# Antibody design against a Carnobacterium Cry22Aa Ig-like domain protein

The target is a pesticidal crystal protein Cry22Aa Ig-like domain-containing protein from an unclassified Carnobacterium, possibly just one domain of it.

Target sequence: MEKTFQTNELTTPVIEAGNIELRVGESYDLLVGVTAVDSSGKDISRELEVENGIDVHKEGIYSVHYSIRDSSGCKVTKTVRAKVS

The binder is an antibody Fv, starting from: VH: EVQLQESGPSLVKPSQTLSLTCSVTGDSITSGGWSWIRKFPGNKLEYMGYISSKENTYYHPSLKSRISITRDTSKNQHYLQLSSVTTEDTATYYCANDKLSYWGEGTLVTVSA VL: DIVLTQSPATLSVTPGDSVSLSCRASQSIEEVLHWYQQKSHESPRLLIKYANELQSGIPSRFSGSGSGTDFTLSINSVETEDFGMYFCQQDRVSPFTFGGGTKLEIK

Numbering is sequential along each chain. The site lies mostly on the target's strands, where Glu49, Glu51, Arg69, Lys75 and Arg81 supply mixed charges alongside His65, Cys74, Thr77 and Thr79. All structures and effects here are predictions, with no binding measurements behind them. Each round mutates the template, meaning the best design so far, and is compared with it.

## 1. Light K49N

Light Lys49, a framework residue, forms a salt bridge with target Glu51. With asparagine here, predicted affinity is essentially unchanged, and the template stays. Asn49 only grazes Glu51, which suggests that the bridge adds little.

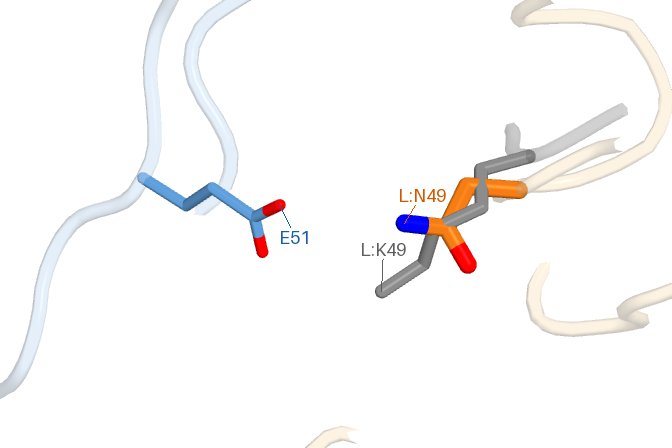
Light K49N beside target Glu51, with the old side chain gray, the new one orange and the target blue. Each close-up shows one of several predicted models, with close polar atoms joined by dashes; the text follows the consensus of the predictions, so the two can differ.

## 2. Light Y50Q

In CDR-L2, light Tyr50 hydrogen-bonds to target Glu51 and rests against His65. Predicted binding is far weaker with glutamine, and the mutation is dropped. The variant cannot be placed reliably on the target, so its contacts are unknown, but loss of the ring is a plausible cause.

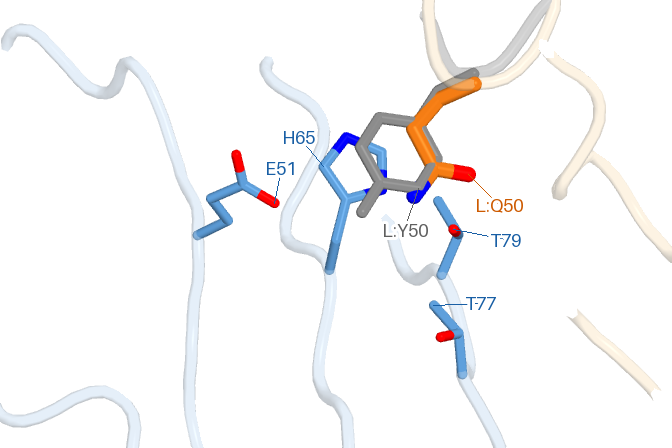
Light Y50Q, laid onto the template's pose, with target Glu51, His65, Thr77 and Thr79.

## 3. Light D91N

Light Asp91 in CDR-L3 makes a salt bridge to target Lys75. Removing its charge leaves predicted affinity about level, so aspartate remains. Asn91 has only marginal contact with target Lys75 and Thr77, implying that this bridge is also dispensable.

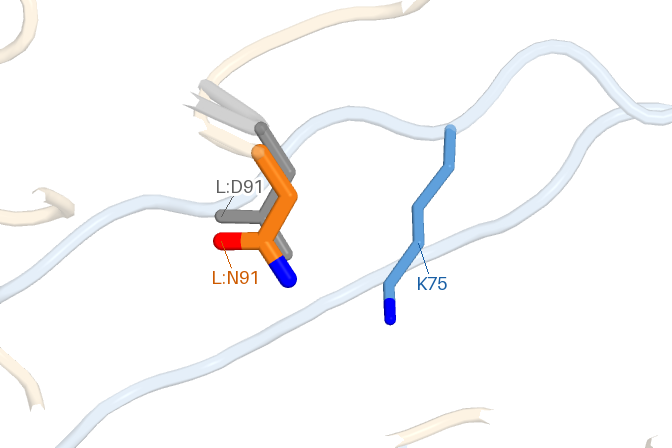
Light D91N next to target Lys75.

## 4. Light E53L

Light Glu53 in CDR-L2 hydrogen-bonds to target His65. Leucine is expected to enhance affinity, and this variant becomes the template. Leu53 lies against target Glu51 and Asn52, while light Glu31 gains contact with His65. Light Tyr50 trades its hydrogen bond to Glu51 for packing, and heavy Tyr50 loses its hydrogen bond to target Arg69. A nonpolar side chain probably suits the surroundings of acidic Glu51 better than another negative charge does.

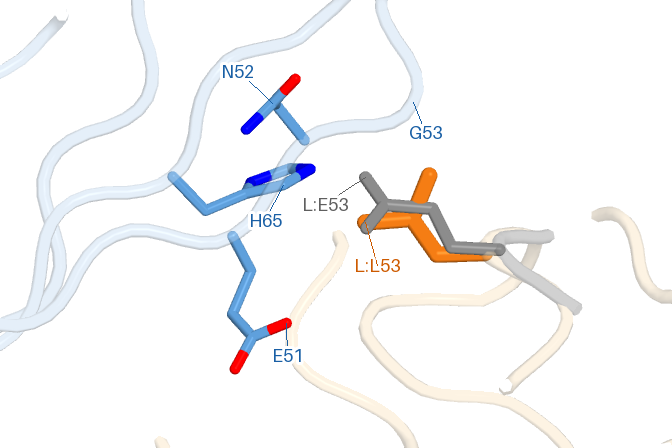
Light E53L with target Glu51, Asn52, Gly53 and His65, the old binder laid onto the new pose.

## 5. Heavy T57V and light V32A/D91E

Heavy Thr57 in CDR-H2 skims target Ser71 and Gly73, light Val32 in CDR-L1 sits against Thr77, and light Asp91 pairs with Lys75. Predicted affinity rises, and all three mutations enter the template.

Glu91 keeps the salt bridge and packing with Lys75, while Val57 and Ala32 hardly reach the target. Light Glu30 gains a hydrogen bond to the backbone of target Thr79, and light Glu31 packs against that threonine. The smaller Ala32 may let CDR-L1 settle closer, but no mutation can be credited alone.

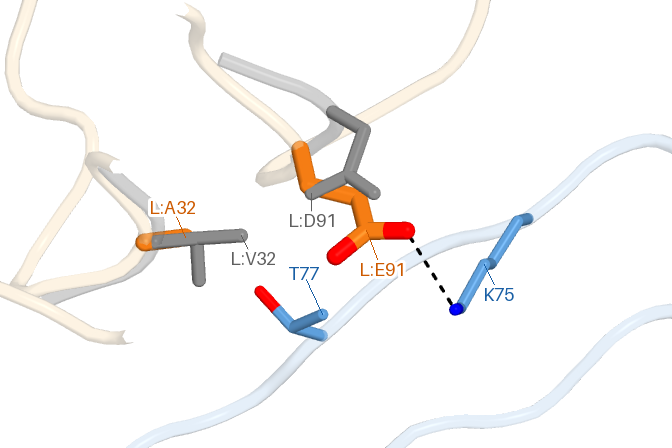
Light V32A/D91E with target Lys75 and Thr77, the old binder laid onto the new pose.

## 6. Light F96L

Light Phe96 in CDR-L3 leans on target Lys75. Predicted binding is stronger with leucine, which is carried forward. Leu96 itself only brushes target Arg69, but heavy Tyr47 in the framework now hydrogen-bonds to that arginine, and light Lys49 packs against target Glu51. The benefit may be indirect, with the smaller side chain leaving Arg69 room to meet the heavy chain.

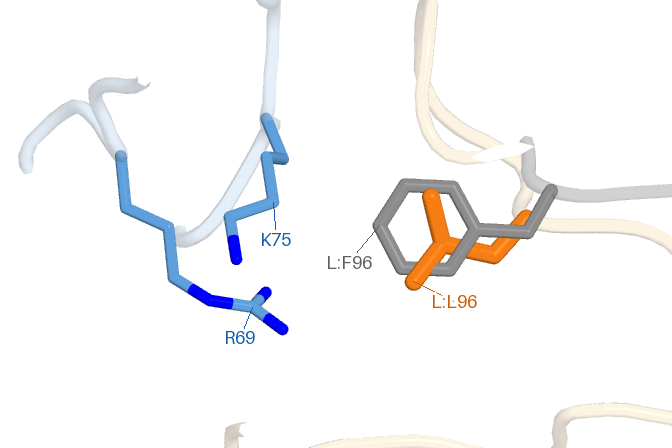
Light F96L near target Arg69 and Lys75.

## 7. Heavy D98V and light R92K/L96F

Heavy Asp98 in CDR-H3 forms a salt bridge with target Arg69, which light Leu96 grazes. Light Arg92 in CDR-L3 bonds backbone to backbone with target Thr77. Predicted affinity falls sharply, and the set is discarded.

Lys92 preserves the backbone pairing and Phe96 returns to Lys75, but Arg69 loses both its salt bridge and its bond to heavy Tyr47. Leaving that charge beside a valine is probably costly, although undoing round 6 may also contribute.

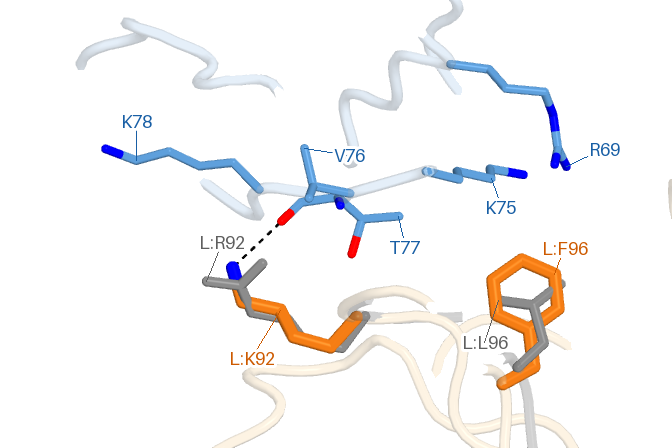
Light R92K/L96F with target Arg69 and Lys75 through Lys78.

## 8. Heavy D98N and light E30Q/E31D

Heavy Asp98 pairs with target Arg69. In CDR-L1, light Glu30 bonds to the target's Thr79 backbone, while light Glu31 contacts Ser63, His65 and Thr79 and bridges to Arg81. Together these mutations are expected to reduce affinity greatly, so the template stands.

Asn98 offers Arg69 only a neutral hydrogen bond, and Gln30 keeps its backbone contact. The shorter Asp31 holds Thr79 but loses Ser63, His65 and Arg81. The lost salt bridges are likely causes, and a new one between heavy Lys99 and target Glu51 does not compensate.

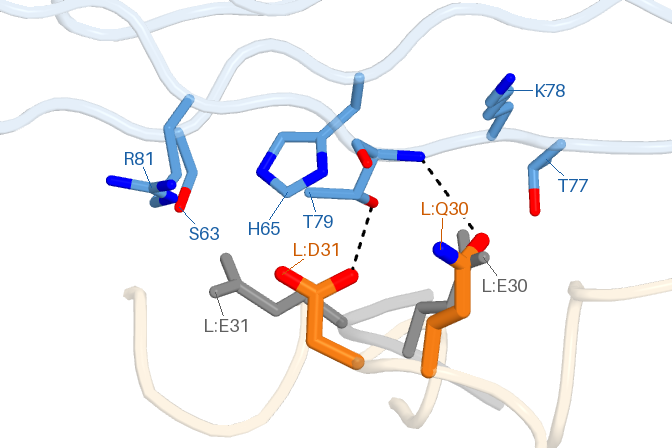
Light E30Q/E31D with target Ser63, His65, Thr79 and Arg81.

## 9. Heavy V57T/D98G and light S94A

Heavy Val57 lightly touches target Ser72, and heavy Asp98 bridges to Arg69. Light Ser94 in CDR-L3 nestles against target Cys74 and hydrogen-bonds to the Lys75 backbone through both backbone and side chain. Predicted binding is much weaker, and none of the mutations is kept.

Thr57 remains peripheral, Gly98 cannot form the salt bridge, and Ala94 retains only the backbone pairing. Removal of Asp98 is shared with rounds 7 and 8, which points to its charge, though the missing serine hydroxyl may matter too.

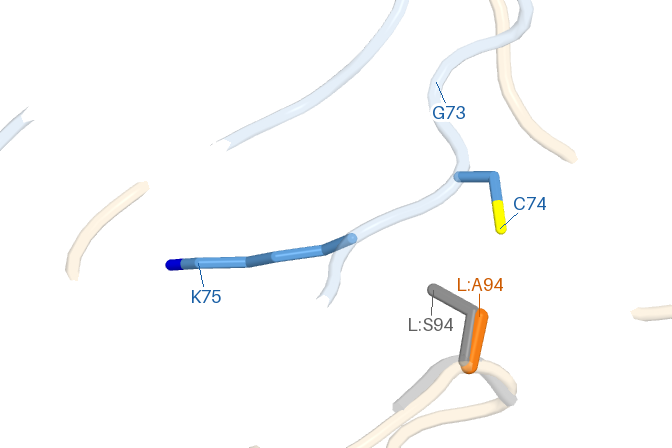
Light S94A beside target Gly73, Cys74 and Lys75.

## 10. Light S94R

Light Ser94, which contacts target Cys74 and the Lys75 backbone, now changes alone. Predicted affinity falls steeply, so serine stays. Arg94 still touches Cys74, but the hydrogen bonding to Lys75 disappears, as does the bond from the light Glu91 backbone to target Thr77. The long, charged side chain probably pushes CDR-L3 out of alignment with the target strand.

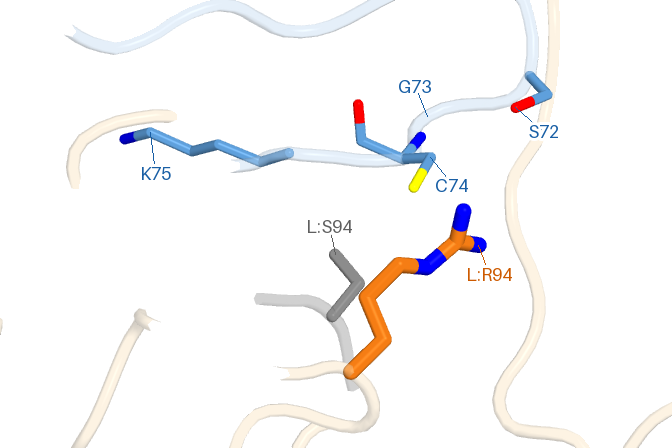
Light S94R with target Ser72 through Lys75.

## 11. Light Y50W

In the template, light Tyr50 lies across target Glu51, His65 and Thr77. Tryptophan makes no clear difference to predicted binding and is not adopted. Trp50 covers the same residues and adds a hydrogen bond to Glu51, suggesting that either aromatic ring serves on this patch.

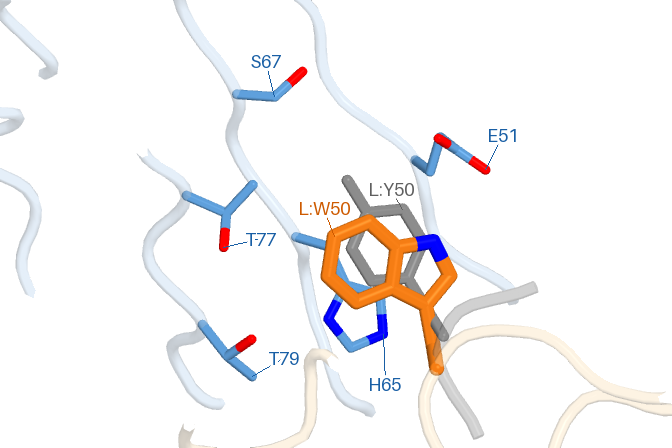
Light Y50W with target Glu51, His65, Ser67, Thr77 and Thr79.

## 12. Light Y50E

The same light Tyr50 ring, over target Glu51, His65 and Thr77, gives way to an acid. This is expected to reduce affinity substantially, and tyrosine is retained. Glu50 packs and hydrogen-bonds with His65 but loses the other partners. Repulsion from Glu51 may contribute, yet neutral glutamine also fares poorly, so the absent ring is the likelier common explanation.

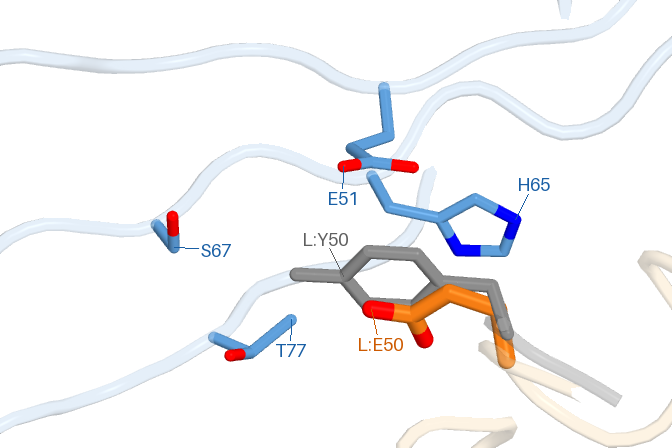
Light Y50E with target Glu51, His65, Ser67 and Thr77.

## 13. Light L53I

Light Leu53 rests on target Asn52. Predicted affinity holds about steady with isoleucine, and the template keeps leucine. Ile53 makes only glancing contact with target Glu51 and His65. The gain in round 4 may therefore owe more to removing glutamate than to leucine's exact fit.

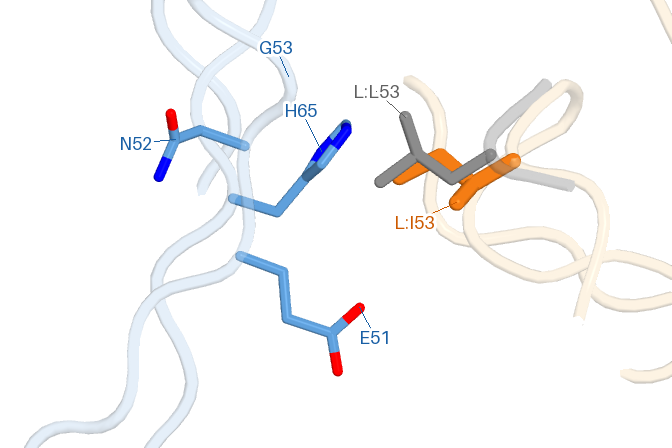
Light L53I near target Glu51, Asn52, Gly53 and His65.

## 14. Light S94K

Lysine replaces light Ser94 against target Cys74 and the Lys75 backbone. Predicted binding is far weaker, and the mutation is rejected. Lys94 presses against both residues without hydrogen-bonding to them and brings a positive charge close to target Arg69. Light Glu30 also loses its hold on target Thr79. As with arginine, a long basic side chain seems incompatible with the backbone pairing.

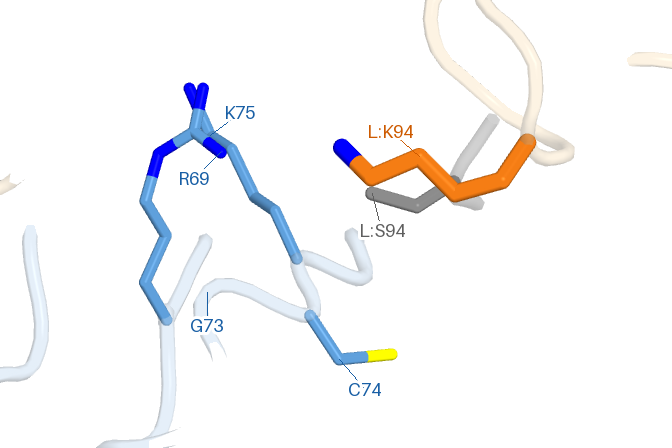
Light S94K with target Arg69, Gly73, Cys74 and Lys75.

## 15. Heavy Y50I

Heavy Tyr50 in CDR-H2 lies against target Arg69. Isoleucine has little effect on predicted affinity, leaving the template as it is. Ile50 maintains the packing, so a ring appears unnecessary here. Heavy Tyr47 loses its bond to Arg69, perhaps offset by new salt bridges from heavy Lys54 to target Glu47 and from heavy Asp98 to target Lys75.

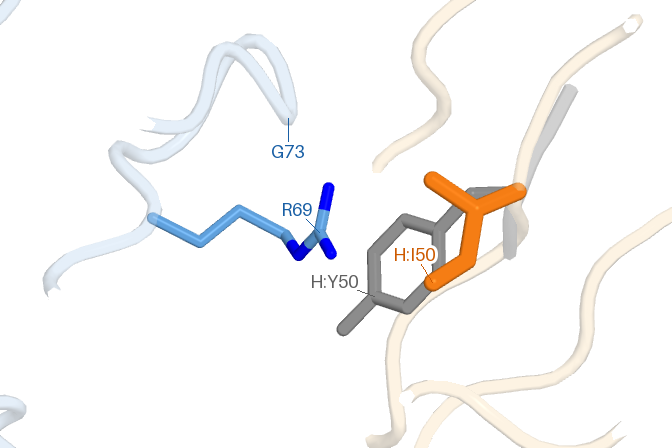
Heavy Y50I beside target Arg69 and Gly73.

## The final design and what this target wants

The best design comes from round 6 and carries heavy T57V and light V32A/E53L/D91E/F96L. Its predicted binding is far stronger than that of the start, and its interface is modelled with confidence.

Final sequence: VH: EVQLQESGPSLVKPSQTLSLTCSVTGDSITSGGWSWIRKFPGNKLEYMGYISSKENVYYHPSLKSRISITRDTSKNQHYLQLSSVTTEDTATYYCANDKLSYWGEGTLVTVSA VL: DIVLTQSPATLSVTPGDSVSLSCRASQSIEEALHWYQQKSHESPRLLIKYANLLQSGIPSRFSGSGSGTDFTLSINSVETEDFGMYFCQQERVSPLTFGGGTKLEIK

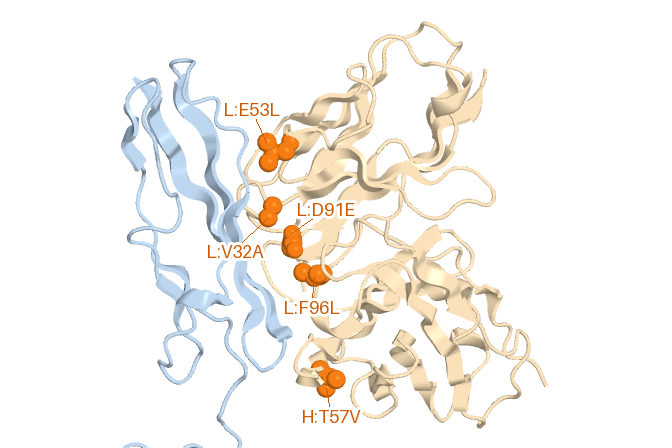
The final complex, with the target pale blue, the binder pale orange and side chains that differ from the start as orange spheres.

The predictions favor a CDR-L3 whose backbone pairs with target Thr77 and Lys75 through light positions 92 and 94, with a small serine at 94. In CDR-L2, they favor an aromatic ring at light 50 over target His65 and an aliphatic residue at light 53. Leucine is preferred to phenylalanine at light 96.

Acids at heavy 98, facing target Arg69, and light 31, where glutamate reaches target Arg81, also look worth keeping, though that evidence comes only from combined mutations. There is more freedom at light 49 and 91, which tolerate asparagine in the starting design, and at heavy 50, which accepts isoleucine.

The predictions argue against long basic side chains at light 94, glutamine or glutamate at light 50, glutamate at light 53, and leaving target Arg69 without an acidic partner.